Student: The target is gamma-glutamyl phosphate reductase from Cyanobacteriota: MVTTSLSLPEIARETRQASRQLAILTNEERNEALEAIAEALTANADKILEANIADVQTAKAMELSPALCARLELSPGKLKTAIAGVRDLAKLADPLATIQINRQLDQGLILRRITCPLGVLGVIFEARPDALIQITSLAIKSGNGVILKGGKEALRSCQALVTIIHQALSQTKVNSAAVQLLTTRSKRVRNY

The starting design is a 63-residue minibinder: MKRVSMQVDFAGQVLDVEDDVPDDQEGPDDVILFIDEDGNLRVVGAVPPDRDELARLMLRASN

Predicted complex (target, then binder):
């Protein structure tokens, strides 16, 4: 038996408020958030790995396929790779306000089309906690709020990751509500 | 899943983003959605393995 705390429209509204704040931050401010996330993930690696071990144990007990269990597993190596990916994103050029159309009327005169965030994204993924890290980091870098929905097999892993990400963001200019995890669990209804 | 085409303008290039799962993919259905102000969902596309392509899915161009 599981309980849903907020409806999607309510979560989306909170996320949108945070995404508007995120979209006006500088690239440097977004990069500071990415570095804070990388540091927090590193410092809390044991908690992440422990939560993931519990998820993998549950998946094996439920006899989920070996392929799914392998994707679900967030080894120390996979976690280090994901953290390095977050730091790599902080080194990339600003994706926002990028000139997409550079139509020369003269050597210095440009007609511009400028990139903007979409706003609020939803991401549905299955059994890939490292994907949560990558997608969330890219959403922040690109100025988007994100609502994440993982499979129930990855629930402990995803909850641990989002909790740590929120702790990191609370020390930055990024509103932590820009990153939301749907904690919706399957509701089993027995009808007899 | 139905095939849905979307156009995203990026770097002066218009990209068609389709919402189909590749035929050789038996695993996860990682999907990106756009969530509008009313909370309505619209499929943006599948999460691509390429980071640059994923970044383009998260952006729009102002006209």
């Amino acid at each position: 038996m599981v309980t849903t705390s907020l409806s999607l429209p309510e979560i989306a509204r909170e996320t949108r408020q945070a995404s508007r704040q995120l979209a006006i931050l500088t690239n440097e401010e977004r990069n500071e958030a990415l570095e804070a996330i990388a540091e927090a993930l590193t410092a809390n690696a044991d908690k992440i790995l422990e939560a993931n071990i519990a998820d993998v144990q549950t998946a094996k007990a439920m006899e989920l396929s070996p392929a799914l269990c392998a994707r679900l597993e967030l080894s120390p190596g996979k976690l280090k790779t994901a953290i390095a990916g977050v730091r790599d994103l902080a080194k990339l050029a600003d994706p926002l306000a990028t000139i997409q159309i550079n139509r020369q009327l003269d050597q210095g005169l440009i007609l511009r089309r400028i990139t903007c965030p979409l706003g609020v994204l939803g991401v549905i993924f299955e059994a890939r906690p490292d994907a949560l890290i990558q997608i969330t980091s890219l959403a922040i870098k690109s100025g988007n709020g994100v609502i994440l929905k993982g499979g129930k097999e990855a629930l402990r892993s995803c909850q641990a990751l989002v909790t740590i990400i929120h702790q990191a963001l609370s020390q930055t200019k990024v509103n932590s509500a820009a990153v939301q995890l749907l904690t919706t669990r399957s509701k089993r209804v027995r009808n007899y | 899943m139905k095939r849905v085409s979307m156009q995203v303008d990026f770097a002066g290039q218009v990209l068609d983003v389709e919402d189909d799962v590749p035929d050789d993919q038996e695993g996860p259905d990682d999907v990106i959605l756009f969530i509008d102000e009313d909370g309505n969902l619209r499929v943006v596309g599948a999460v691509p393995p390429d980071r640059d392509e994923l970044a383009r899915l998260m952006l729009r161009a102002s006209n």

How does it sit on the target?

Tutor: Every structure and binding effect here is computed, with nothing measured. The binder's third strand pairs with the target, its V31, L33 and I35 making backbone hydrogen bonds to target I124, G122 and V120. Its helix lays R51, L54 and M58 against target L138, and its fifth strand pairs with target C116 and I114.

Student: The first step combines I35V and A55L. Binder I35 rests against target V120, L121, G122 and I147, while A55, in the binder's helix, only grazes target L138. Is the pair favourable?

Tutor: Yes, it is predicted to be favourable, and it becomes the running best. V35 keeps the strand pairing, and L55 reaches target P95, L138 and S142. Leucine plausibly fills a largely hydrophobic space that alanine leaves open, though this step cannot separate the two substitutions.

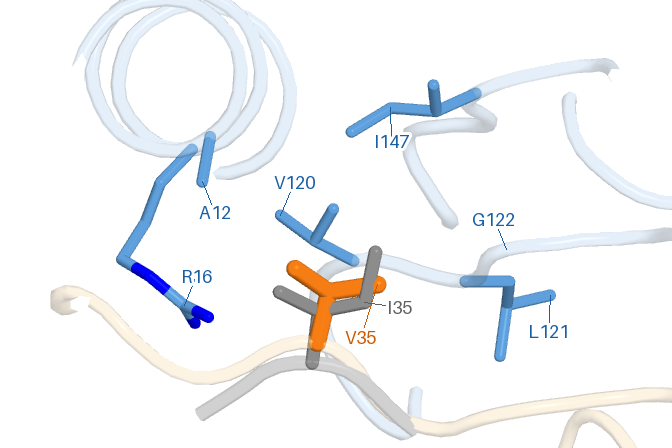
I35V beside target V120, L121, G122 and I147, with the old side chain gray, the new one orange and target residues blue. In every panel, a dashed line is a polar contact in that particular model; the text counts only contacts that most of the models share.

Student: I'm thinking about R60E, in the fifth strand. The arginine lies against target C116 and L118 and hydrogen-bonds to the backbone of target P117. Worth it?

Tutor: Not for binding; no real change is expected, so R60 stays. Glutamate loses the bond to target P117 but keeps the packing and strand pairing, suggesting that positive charge is dispensable here.

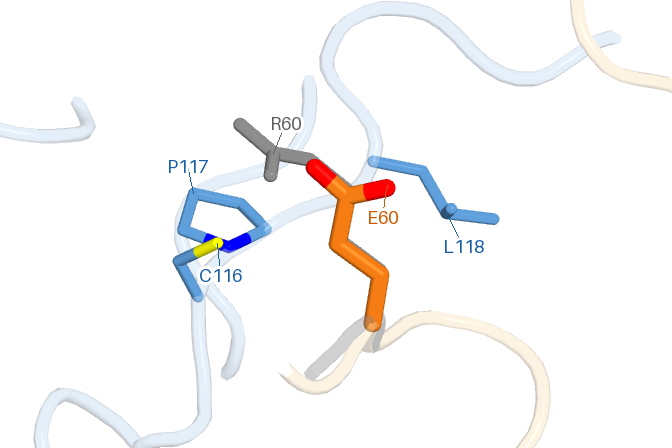
R60E with target C116, P117 and L118.

Student: Binder I32, in the third strand, skims target L121, G122 and V123. How does I32V fare against the running best?

Tutor: It fares better in the prediction and is carried forward. Valine touches the same residues just as lightly, while new contacts appear elsewhere, including binder V35 with target I147. The smaller side chain may let the strand settle, but its own contacts don't explain the gain.

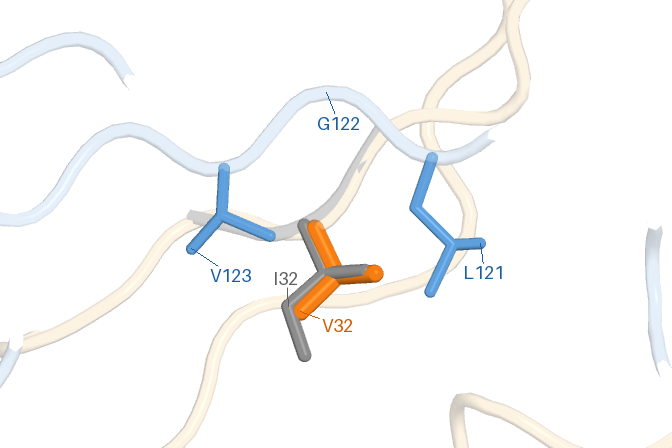
I32V next to target L121, G122 and V123.

Student: Binder M58 ends the helix, nestled against target L121, L138 and A139. Is M58Y a favourable change?

Tutor: No, it is predicted to be unfavourable, and M58 stays. Tyrosine keeps those neighbours, but binder V35 loses contact with target L121. A rigid ring probably fits this hydrophobic pocket less comfortably than flexible methionine.

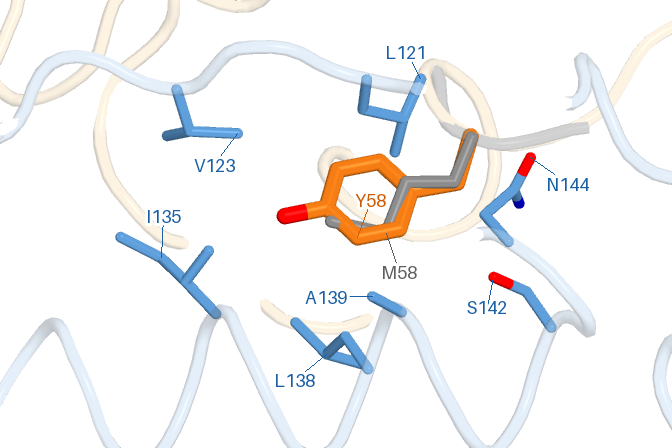
M58Y among target L121, L138, A139 and N144.

Student: Binder D30, in the third strand, forms a salt bridge with target R128. Is D30Y worth making?

Tutor: Probably, yes. A gain in binding is predicted, so Y30 joins the running best. The ring lies against target F125 and A131, while binder D29 takes over the salt bridge. The design seems to add buried surface without giving up the charge pair.

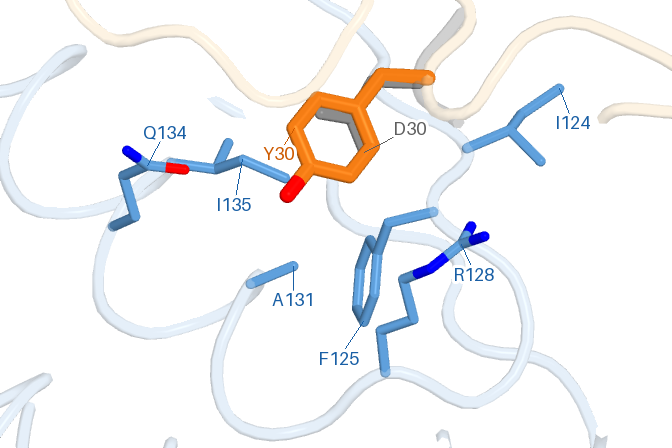
D30Y with target F125, R128 and A131.

Student: Binder E37 sits in a loop, touching target R16 and forming a salt bridge with target R20. How does E37A compare?

Tutor: It is expected to fare about equally, and E37 is retained. Alanine loses the salt bridge and makes only glancing contact. Perhaps water competes for those charges, leaving the pair worth little.

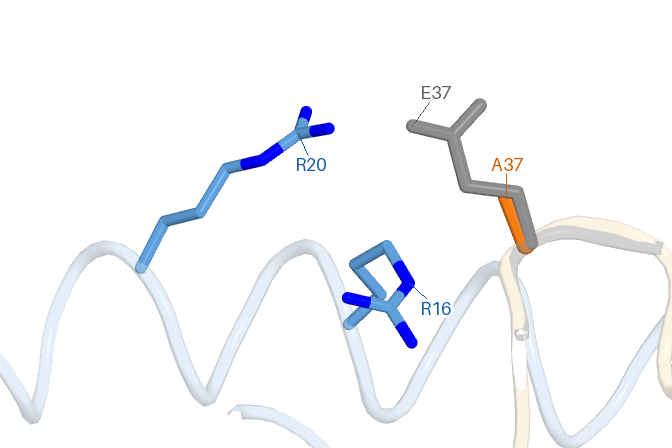
E37A near target R16 and R20.

Student: Binder L55 now contacts target P95 and L138. Would L55V be favourable?

Tutor: No, the prediction is unfavourable, so leucine stays. Valine still touches target L138 but falls short of target P95. Its shorter reach, and the poorer fit of a beta-branched residue in a helix, are both likely costs.

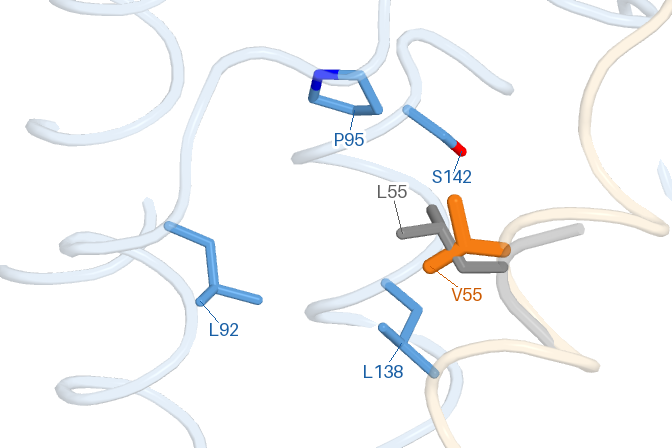
L55V facing target P95 and L138.

Student: What about F10A together with L55Y? Binder F10, in the first strand, sits among target L8, G122, I124, I147, K149 and L182, and binder L55 spans target P95 and L138. Worth it?

Tutor: Probably not; binding is predicted to fall sharply, and neither is kept. A10 has no lasting target contact, Y55 adds target L89 and K141, and the binder shifts position. Removing the phenylalanine probably leaves a cavity, and tyrosine may crowd the helix, but the blame cannot be assigned to either alone.

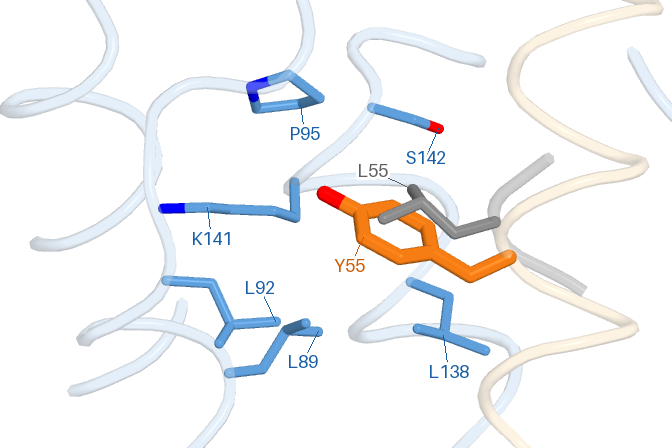
L55Y amid target L89, P95, L138 and K141.

Student: Binder D36, at the end of the third strand, only brushes target A12 and R16. How does D36L fare?

Tutor: It fares far worse in the prediction, so D36 remains. Leucine gains contact with target A12 and V120, yet binder V32, V35 and V44 lose their contacts with target V123, I147 and L118, respectively. Making room for it may disturb the sheet's fit, so extra local contact can mislead.

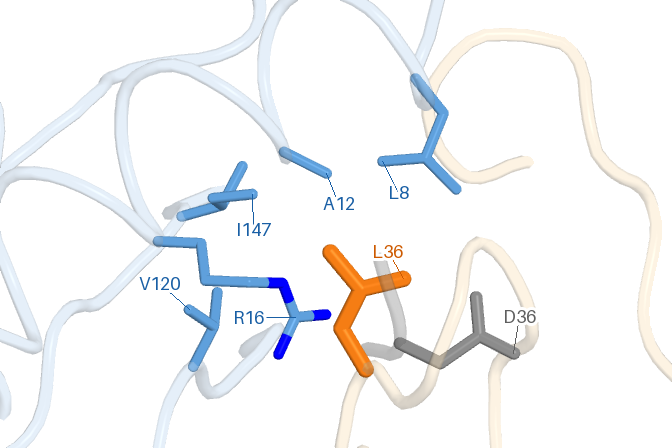
D36L alongside target A12, R16 and V120.

Student: Binder L33 lies over target G122 and pairs with its backbone. Is L33I favourable for binding?

Tutor: No, it is predicted to be strongly unfavourable, and L33 stays. Isoleucine keeps the pairing and adds target I124, but binder D9, A11 and V32 lose contacts. Branching so near the backbone may spoil the close fit over the glycine and nudge neighbouring parts of the binder away.

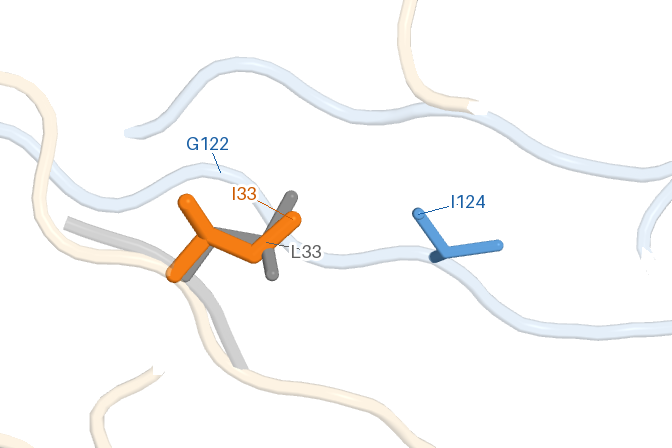
L33I with target G122 and I124.

Student: Binder R60 pairs with target C116 and also leans on target L118. Is R60Y worth a try?

Tutor: Probably not; binding is predicted to fall, so arginine stays. Tyrosine keeps those contacts and adds target P117, while binder D9 loses a hydrogen bond to target K149. Since glutamate is tolerated, the bulky ring is a likelier cause than the lost charge.

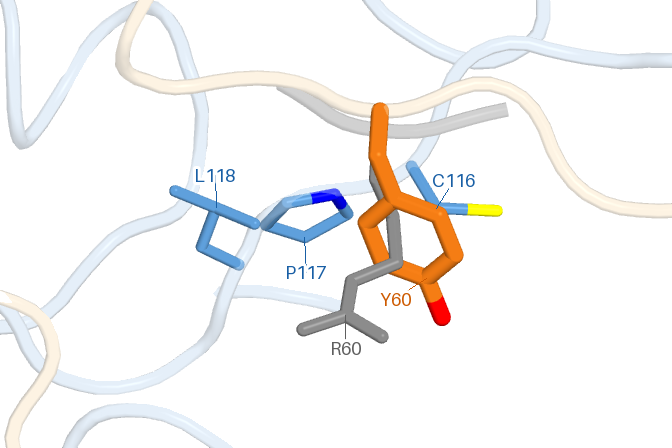
R60Y beside target C116, P117 and L118.

Student: Binder F34, in the third strand, rests on target L118. How does F34Y compare with the running best?

Tutor: The two are predicted to fare about equally, and F34 is kept. Tyrosine preserves that contact and adds a hydrogen bond to target R16. The new bond may only repay the cost of taking those groups out of water.

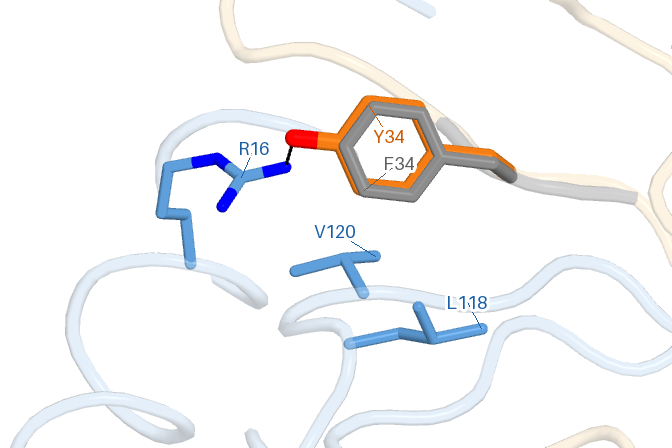
F34Y near target R16, L118 and V120.

Student: Back in the binder's helix, L55 meets target P95 and L138. Could you say whether L55P is favourable?

Tutor: It is predicted to be very unfavourable, so it is dropped. Proline retains only target L138, and binder R51 loses its hold on target L92 and L138. Proline lacks the backbone amide hydrogen that a helix needs, so it probably distorts this stretch.

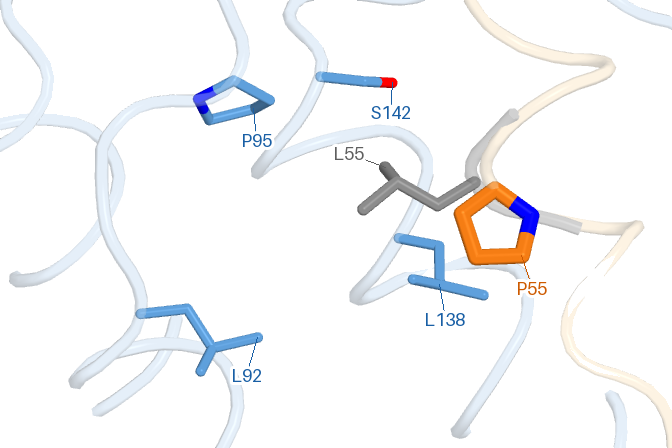
L55P with target L92, P95 and L138.

Student: Consider R51M with R60L. In the binder's helix R51 touches target L92 and L138, while binder R60 lies along target C116 and L118. Worth it?

Tutor: Probably not; weaker binding is expected, and both arginines stay. M51 loses target L92, whereas L60 keeps the same partners. That hints at position 51 as the cause, but neither substitution is tested alone.

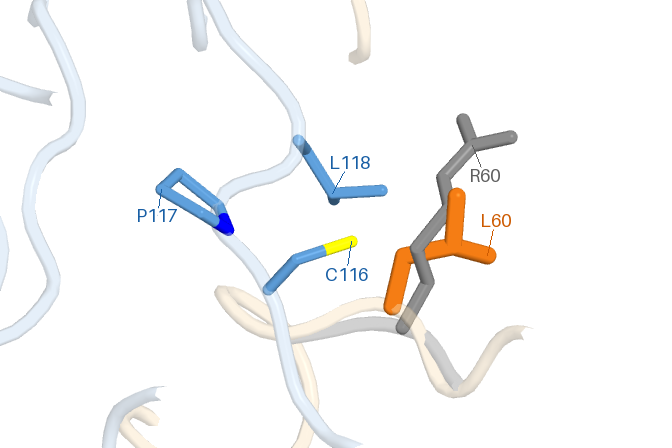
R60L next to target C116, P117 and L118.

Student: Binder L59 begins the fifth strand and contacts target S142. How does L59A fare?

Tutor: Far worse, by the prediction, so L59 is retained. Alanine hardly reaches the target. Binder M58 also loses its backbone bond to target L118, and binder R60 its packing against target C116. The leucine probably anchors the junction between helix and strand.

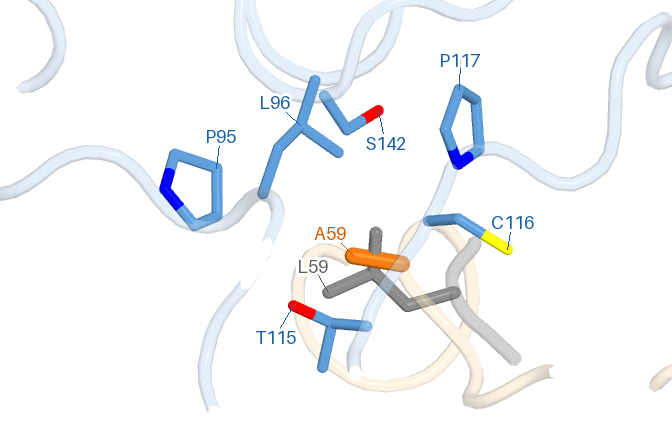
L59A among target P95, L96, T115, C116 and S142.

Student: Binder Q7, in the first strand, has only faint contact with target R188, V189 and R190. Is Q7S favourable?

Tutor: It is predicted to be neutral, neither favourable nor harmful, and Q7 stays. Serine makes no persistent contact, but there is apparently little to lose at this edge of the interface.

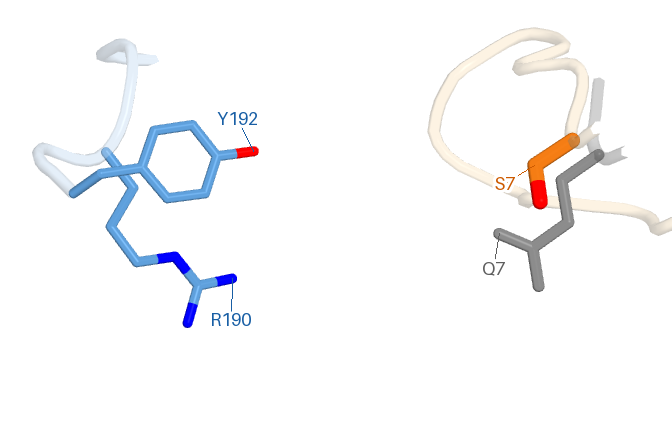
Q7S with target R190 and Y192.

Student: Binder P49, in the loop before the helix, has no stable contact with the target. Is P49D worth making?

Tutor: Probably, yes. Binding is predicted to improve, and D49 enters the running best. Aspartate hydrogen-bonds to target Q134, whose amide is a natural partner for a carboxylate. That bond, perhaps helped by a freer loop, seems to outweigh losing binder R51's contact with target L92 and binder M58's backbone bond to target L118.

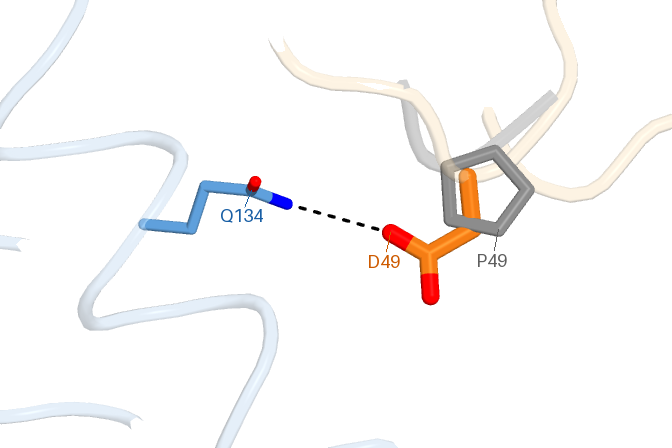
P49D beside target Q134.

Student: Binder V44, in the fourth strand, touches target L118. How does V44I compare?

Tutor: It is expected to fare about equally, so V44 stays. Isoleucine only skims target L118 and L121, so its extra carbon appears to add no useful packing.

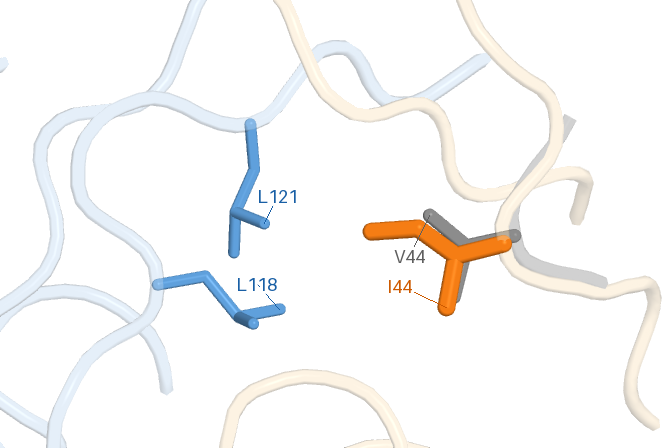
V44I near target L118 and L121.

Student: Which design is best overall?

Tutor: The one carrying D30Y, I32V, I35V, P49D and A55L. It is predicted to bind far better than the start, with a confidently modelled interface. Its sequence is: MKRVSMQVDFAGQVLDVEDDVPDDQEGPDYVVLFVDEDGNLRVVGAVPDDRDELLRLMLRASN

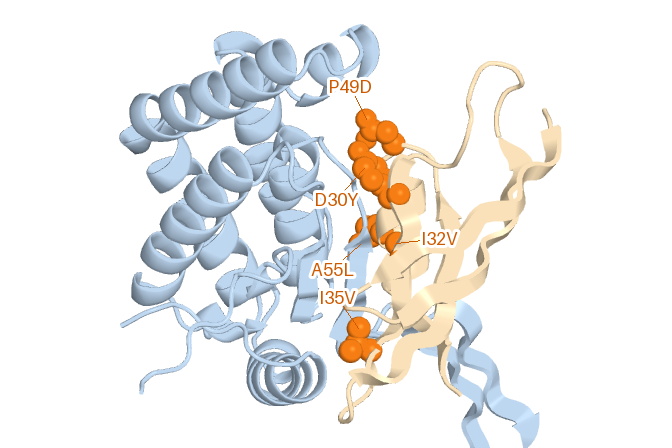
The whole final complex, with the target pale blue, the binder pale orange and side chains that differ from the start as orange spheres.

Student: So what does this target want from a binder?

Tutor: The predictions favour backbone pairing along target V120 to I124 and I114 to C116, supported by closely fitting hydrophobic side chains. On the binder's third strand, that means tyrosine at 30, a compact valine at 32, leucine at 33 and either phenylalanine or tyrosine at 34. Binder V35 and F10 both meet target I147, though neither position is tested alone.

Around target L138 and S142, they favour leucine at binder positions 55 and 59 and flexible methionine at 58. Polar support comes from binder D49 facing target Q134 and binder D29 facing target R128. The substitutions tried at binder positions 7, 37 and 44 matter little.

The predictions argue against beta branching at binder positions 33 and 55, proline within the helix, tyrosine at 58 or 60, leucine at 36 and alanine at 59. An added contact is expected to help only when the surrounding sheet and helix can stay well seated.